A glutamate near the end of a helix is the landmark of this site on the divalent-cation tolerance protein CutA, from the Asgard group. The starting nanobody meets it with both backbone and side chains. All structures here are computed, and whether a change helps or hurts binding is a prediction that no measurement has checked.

The target: MNNNLIFFVTTPSNEEAQKIAHHLVEHKLAACVNIISPITSIYWWNDTIEEDNEVFLLIKTTQSKAQQLIQTIEEIHTYDTPECIGIPIEKGSKKYLEWLNSVLK

The starting nanobody: EVQLVESGGGVVQPGGSLRLSCAASGFNFGRLLMSWVRQAPGKGPEWVSSIFAHDLTTMYADSVKGRFTISRDNSKNTLYLQMNSLRPEDTALYYCAKSGFGWDSGDRSSQGTLVTVSS

This is the structural model for those sequences.
């Protein structure tokens, strides 16, 4: 059984988020991407606290797609530490998880 | 220092073709998504196409899909755009961008190459 994952990615704009989301779904790197906008990001940078408006992507995928998904996101970002982190889906409705796996086979 | 140098623009009639090139240096071209962006007179920048380095998958704006083909040669650090079936609305300054789909225009370090489509 292929483990199901949720990945979190932030982007600077909704236009970028739309392009990423469509690409991931069209190329079967994600079964579903939810776009949440706007978000406020507050973070440390060069010993100061920065605050930016961004767009959040919640990405539902599988373990088998994870490496290629991460590579795709890393190519888009110019940062040394691009935000692309994942967590396992420990439990979910069986029919939903079966759908997720069937779309990404 | 990042450098992007575009070439291949010119004047063509509607229906014509042009091939644009972008020579890149000063960064790891083979590790980054590359994009073409265009800016028509009096308008803001419009993303045209992108291509990933790792698997060469491509993305296109709806307005150019089926007519334009993006490609890259990582051994020459060069990005290409083959433009077929050109229309007057394709008239614009075309420039390439590294990563980020070209919306970080503050990092634009190139002059672009002008494409004019007119009778």
């Amino acid at each position: 059984m292929n483990n199901n994952l949720i990945f979190f990615v932030t982007t600077p704009s909704n236009e970028e988020a739309q392009k990423i989301a469509h690409h991931l779904v069209e190329h079967k790197l994600a079964a579903c991407v939810n776009i949440i906008s706007p978000i406020t990001s507050i973070y440390w940078w060069n010993d100061t606290i920065e605050e930016d408006n961004e767009v959040f992507l919640l990405i539902k995928t599988t373990q088998s797609k994870a490496q290629q998904l991460i590579q795709t996101i890393e190519e888009i970002h110019t940062y040394d530490t691009p935000e692309c982190i994942g967590i396992p889906i420990e439990k979910g409705s069986k029919k939903y998880l079966e759908w997720l796996n069937s779309v990404l086979k | 220092e990042v450098q992007l140098v575009e070439s291949g623009g010119g004047v063509v009639q509607p229906g014509g073709s042009l091939r644009l090139s972008c020579a890149a240096s000063g960064f790891n071209f083979g590790r980054l998504l590359m994009s073409w962006v265009r800016q028509a007179p009096g308008k803001g920048p419009e993303w045209v196409s992108s291509i990933f380095a790792h698997d060469l998958t491509t993305m296109y704006a709806d307005s150019v899909k089926g007519r334009f083909t993006i490609s890259r040669d990582n051994s020459k650090n060069t990005l290409y755009l083959q433009m077929n079936s050109l229309r007057p609305e394709d008239t614009a300054l075309y420039y390439c961008a590294k990563s980020g789909f070209g919306w970080d225009s503050g990092d634009r370090s190139s002059q672009g190459t002008l494409v004019t489509v007119s009778s």

Residues are numbered sequentially along each chain, not by an antibody scheme. The glutamate is the target's E75, which hydrogen-bonds with the nanobody's L33, A53 and H54. Nearby, the nanobody's F52 and F101 bridge that helix and a second one carrying the target's K19 and H23. Each step makes substitutions in the running best, initially the starting nanobody, and is judged against it.

Step 1 combines R31Y, H54R and M59V. R31 grazes the target's E75, H54 hydrogen-bonds to it and rests on Q71 and T72, and M59 lies against the target's K19 and H23. The set is predicted to be deleterious. No reliable pose emerges, and the blame cannot be divided.

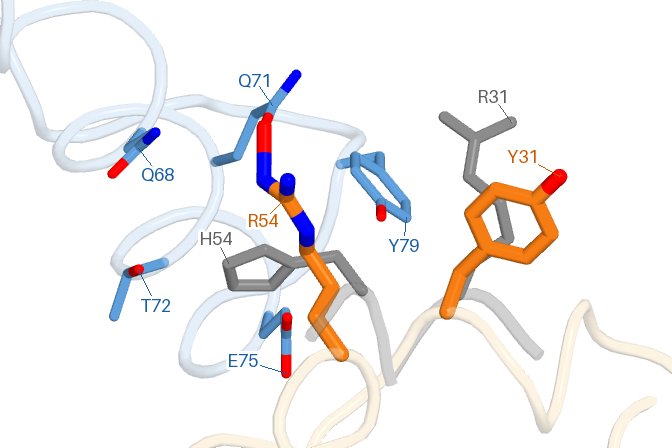
H54R and R31Y, with old side chains gray and new ones orange, beside the target's Q68, Q71, T72, E75 and Y79 in blue. In every panel, a dashed line is a polar contact in that particular model; a bond that most other predictions lack is treated as absent in the text.

Step 2 makes F52Y, G100Y and F101L. On the target, F52 covers H23, T72, E75 and I76, G100 hydrogen-bonds to the I76 backbone, and F101 covers E16, K19, I20 and I76. This variant is far inferior by the score and cannot be placed confidently. Reshaping so much around I76 may spoil the fit.

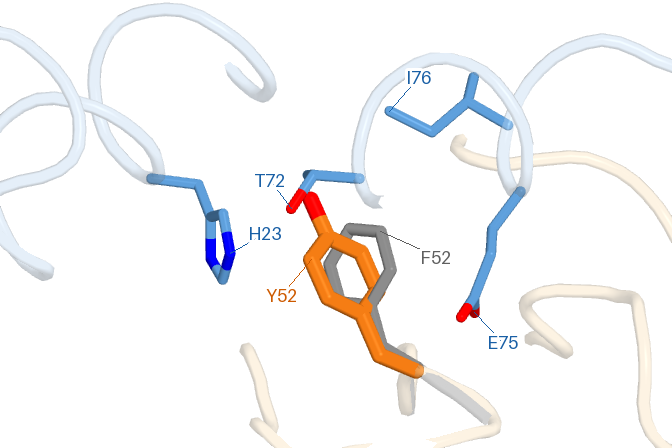
F52Y, laid onto the earlier pose, with the target's H23, T72, E75 and I76.

Step 3 tries L32Y alone, where the leucine only brushes the target's E75 and H77. By the model, the result is less likely to bind. Its pose is uncertain, so the contacts offer no explanation.

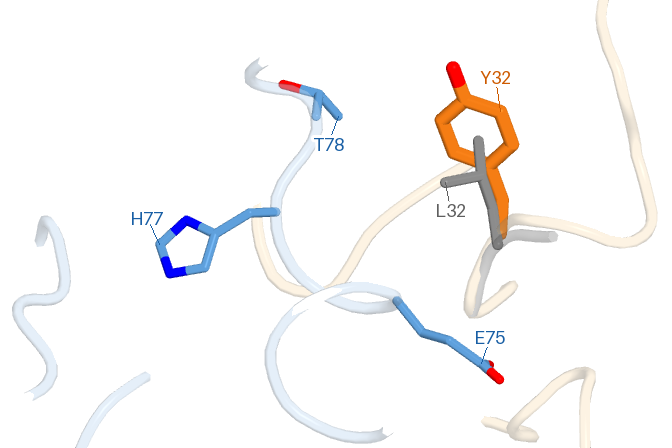
L32Y, overlaid on the earlier pose, near the target's E75, H77 and T78.

Step 4 brings F52D, T58S and F101P. Both phenylalanines press on the target's I76 and its neighbours, while T58 has no lasting contact. The combination is predicted to be strongly deleterious, with no dependable pose. A carboxylate and a proline are probably poor replacements for broad aromatic faces.

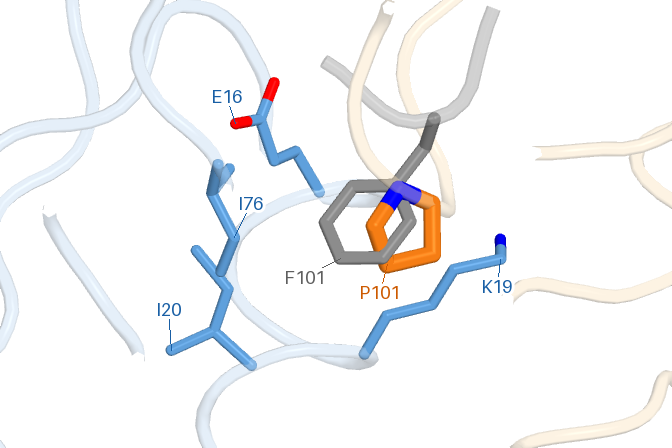
F101P, set on the earlier pose, with the target's E16, K19, I20 and I76.

Step 5 is M59Q, at the methionine lying across the target's K19 and H23. The score puts it far below the running best, and the complex is unresolved. Glutamine has similar reach but a polar tip, which suggests that this patch prefers a nonpolar partner.

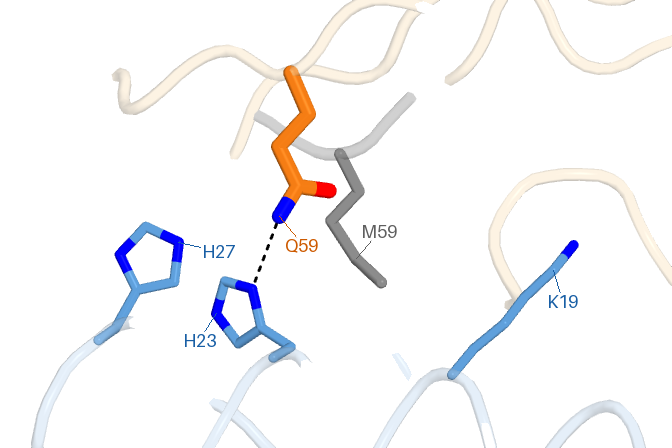
M59Q beside the target's K19, H23 and H27.

Step 6 joins R31E, L32I and D55G. R31 and L32 skim the target's E75, L32 also skims H77, and D55 hydrogen-bonds to the target's Q68. The model finds this variant much less likely to bind and settles on no pose. Losing that bond or putting an acid near E75 could each contribute.

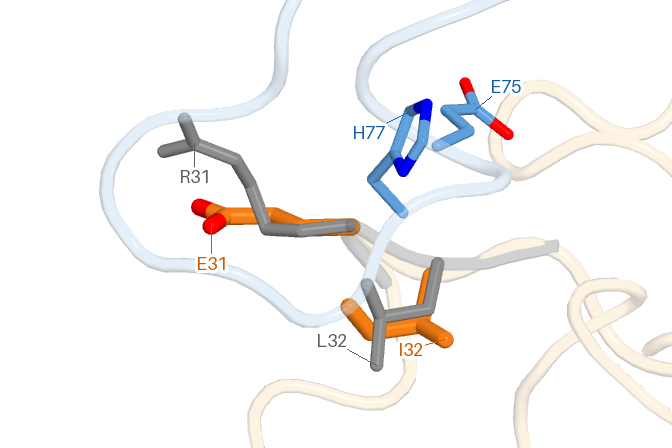
L32I and R31E, laid onto the earlier pose, near the target's E75 and H77.

Step 7 makes A53G, G100R and F101W. A53 and G100 use their backbones to bond with the target's E75 and I76 respectively, and F101 spans the helices. The prediction is strongly deleterious, without a trustworthy pose. Added bulk near I76 is a plausible cause, though no substitution is isolated.

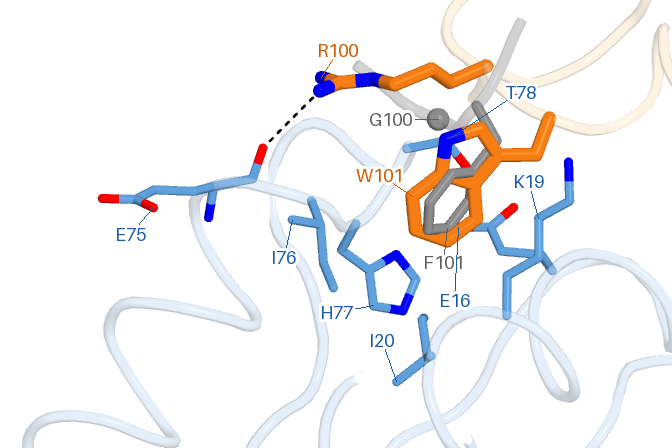
F101W and G100R among the target's E16, K19, I20, E75, I76, H77 and T78.

Step 8, T57S, trims a methyl group from a threonine resting on the target's H27. It is predicted to be neutral and is not kept. The serine only grazes the target's H23 and H27, so the lost packing seems to matter little.

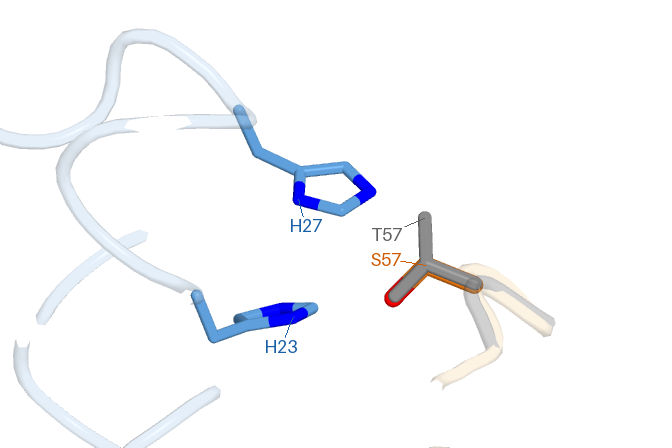
T57S next to the target's H23 and H27.

Step 9 is R31T, replacing an arginine in glancing contact with the target's E75. The score is about level, and the running best stands. Threonine touches E75 just as lightly, suggesting that the positive charge adds little.

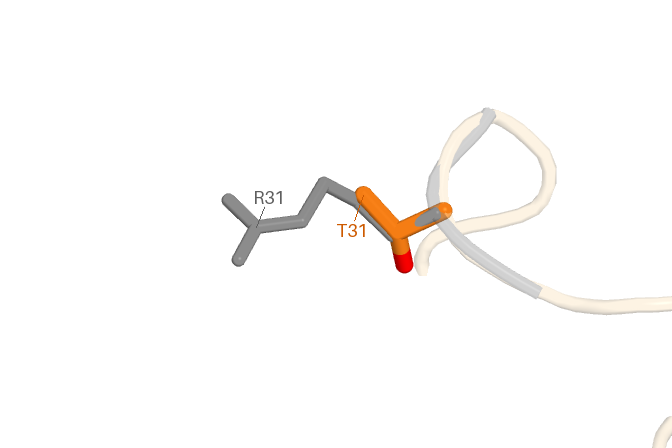
R31T, with no target residue close enough to be drawn.

Step 10 tests F101D, at the ring that sits on the target's E16, K19, I20 and I76. Binding becomes far less likely, by the model, and no clear pose remains. Aspartate probably leaves the isoleucines uncovered while bringing negative charge toward E16.

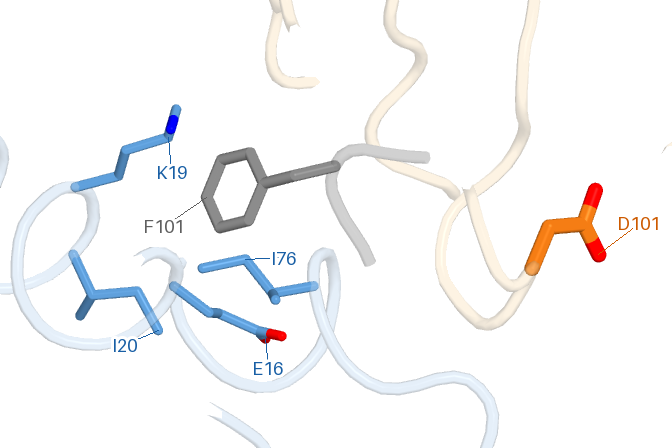
F101D, overlaid on the earlier pose, with the target's E16, K19, I20 and I76.

Step 11 groups F52S, T57K and W103Y. On the target, F52 bridges the helices, T57 meets H27, and W103 lies along E15, E16 and K19, hydrogen-bonding to E15. The variant is greatly inferior by the score and has no reliable placement. Losing the ring at 52 is one suspect, but the other substitutions may share the cost.

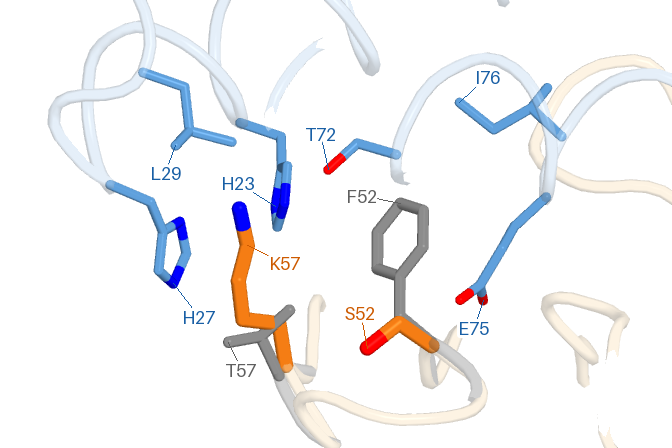
F52S and T57K, set on the earlier pose, with the target's H23, H27, L29, T72, E75 and I76.

Step 12 makes A53R, D55N and W103R, at residues that hydrogen-bond to the target's E75, Q68 and E15 respectively. Together they are predicted to be strongly deleterious, and the pose is uncertain. Offering arginines to the target's glutamates is apparently not enough, perhaps because the long side chains fit poorly.

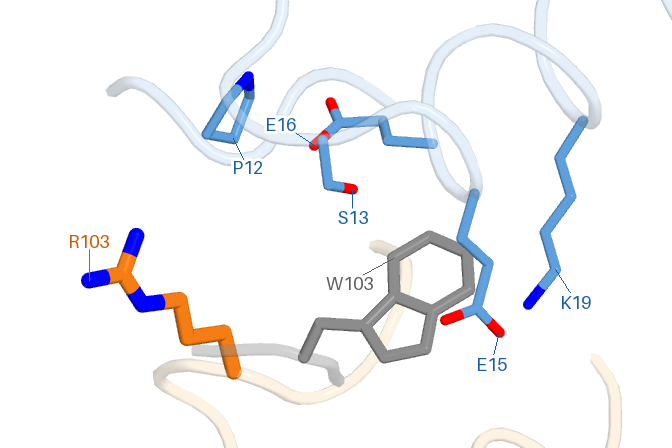
W103R near the target's P12, S13, E15, E16 and K19.

Step 13 combines F52Y, G100A and D104L. F52 and G100 both meet the target's I76, by ring and backbone respectively, whereas D104 has no steady partner. By the model, this design is much less likely to bind. With no convincing pose, crowding around I76 is only a guess.

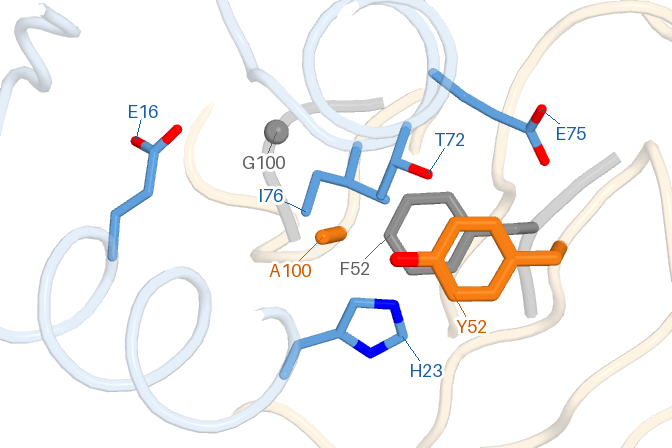
F52Y and G100A with the target's E16, H23, T72, E75 and I76.

Step 14 makes R31T, L32Y and T57S. R31 and L32 lightly touch the target around E75, and T57 leans on its H27. The combination is predicted to be beneficial and becomes the running best, carrying all three forward. Y32 now lies against the target's H77, S57 hydrogen-bonds to its H23, and T31 still grazes E75, although the nanobody's L33 loses its backbone bond to E75.

Singly, these substitutions are predicted to be neutral or deleterious, so the gain appears to depend on context. Perhaps a smaller neighbour at 31 lets the tyrosine settle.

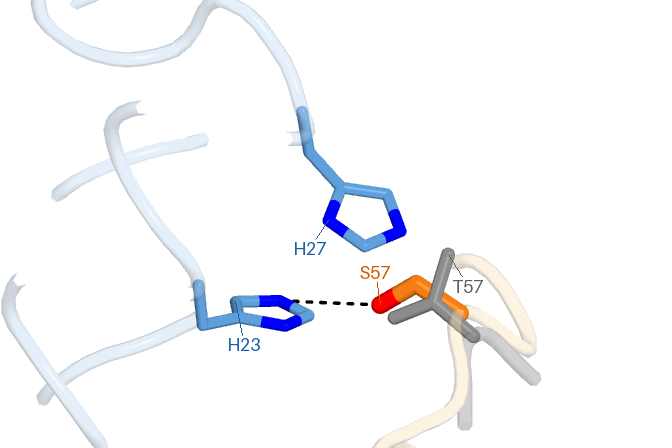
T57S beside the target's H23 and H27.

Step 15 applies F52Y alone, at the ring seated on the target's H23, T72, E75 and I76. It is far inferior by the score, and the nanobody can no longer be placed with confidence. Only a hydroxyl is added, so the site probably lacks room or a bonding partner for it.

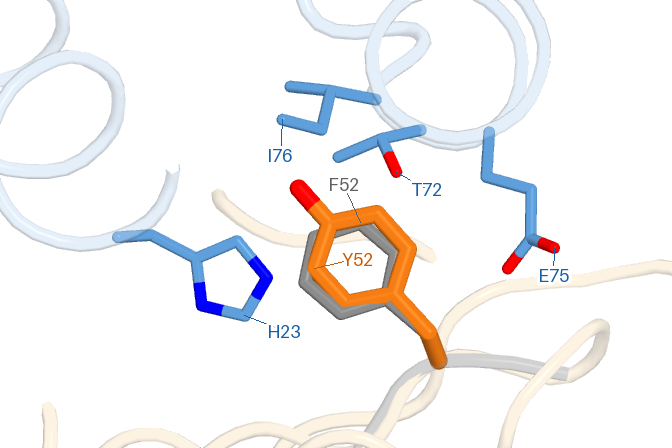
F52Y, laid onto the earlier pose, among the target's H23, T72, E75 and I76.

Step 16 brings A53G, H54D and G100P. In the running best, A53 bonds to the target's E75, H54 rests on its Q71 and hydrogen-bonds to T72 and E75, and G100 just reaches its T78. The prediction is strongly deleterious, with no settled pose. Aspartate may repel E75, while glycine and proline may disturb the loops.

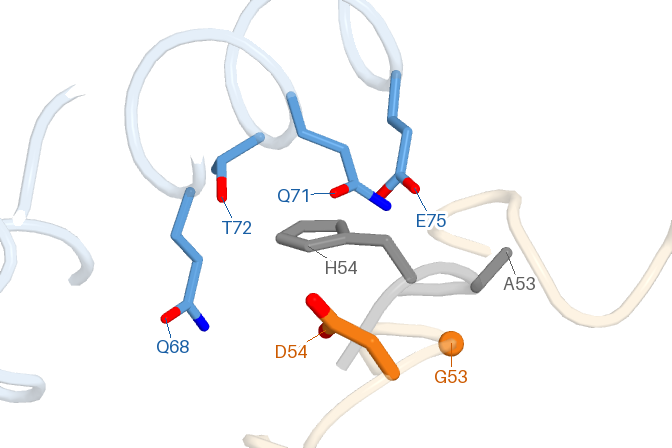
H54D and A53G with the target's Q68, Q71, T72 and E75.

Step 17 is F52M, putting a flexible chain where the ring contacts the target's H23, T72, E75 and I76. The variant is inferior by the score. Methionine keeps all of these but H23. Elsewhere the nanobody's T58 gains a backbone bond to the target's H27, and F101 loses touch with the target's E16. Nonpolar character seems to do part of the job, with the ring needed to span the site.

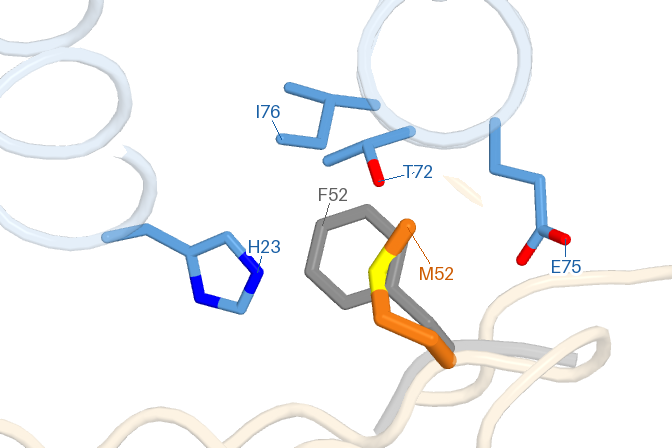
F52M against the target's H23, T72, E75 and I76.

Step 18 tries W103H, where tryptophan lies along the target's E15, E16 and K19. The model rates it far more likely to bind, and it becomes the running best. Histidine rests only on E15, but the nanobody's T31 gains a backbone hydrogen bond to the target's H77, and L33 recovers its bond to E75. The smaller ring may let the rest of the interface seat better.

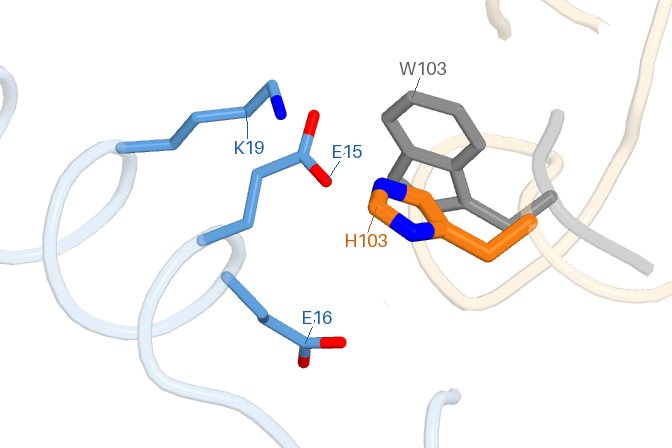
W103H beside the target's E15, E16 and K19.

Step 19 makes A53E, at the alanine whose backbone bonds to the target's E75. It is predicted to be strongly deleterious and is dropped. The bond survives, but the new carboxylate sits close to E75, and the nanobody's T31, Y32 and S99 lose their hold on the target's H77. Repulsion between like charges probably shifts this edge of the interface.

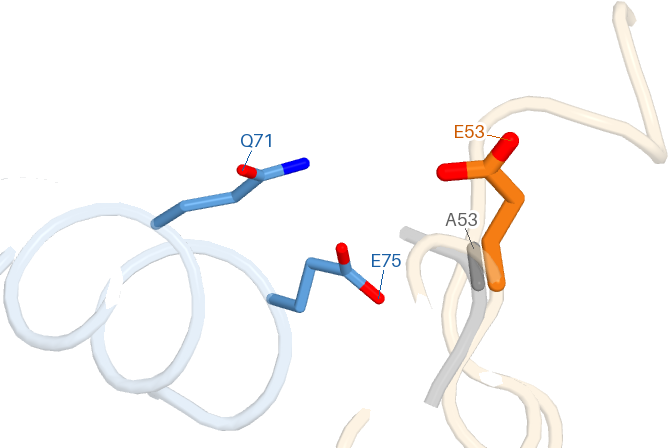
A53E near the target's Q71 and E75.

The overall best is the design from step 18, carrying R31T, L32Y, T57S and W103H. It is far superior to the start by the score, and its interface is confidently predicted.

Its sequence: EVQLVESGGGVVQPGGSLRLSCAASGFNFGTYLMSWVRQAPGKGPEWVSSIFAHDLSTMYADSVKGRFTISRDNSKNTLYLQMNSLRPEDTALYYCAKSGFGHDSGDRSSQGTLVTVSS

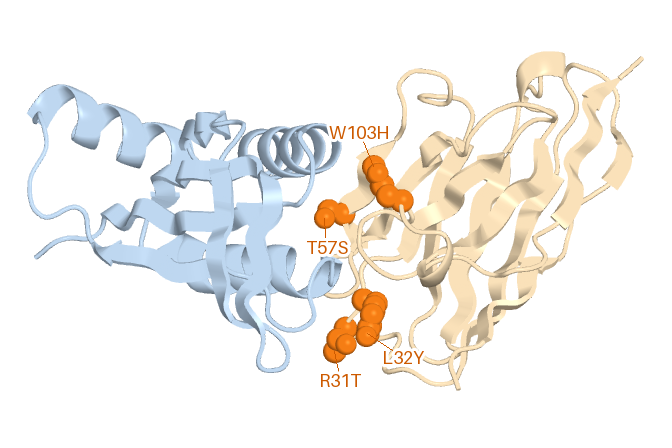
The whole final complex, with the target pale blue, the nanobody pale orange and the side chains that differ from the start as orange spheres.

For this target, the predictions favor a nonpolar core: phenylalanine at binder positions 52 and 101, bridging the helices around the target's I76, and methionine at 59 against its K19 and H23. Around that core they favor hydrogen bonds to the target's E75 and I76 from L33, A53, H54 and G100, with D55 reaching the target's Q68. Position 33 is never varied, and 54, 55 and 100 change only in groups, so their individual needs are less certain.

At the rim, the model prefers histidine to tryptophan at binder position 103, and tyrosine at 32 against the target's H77 when T31 and S57 accompany it. It disfavors a hydroxyl on the ring at 52 or the loss of that ring, a polar amide at 59, and acidic side chains at 53 or 101, where they face the target's own glutamates.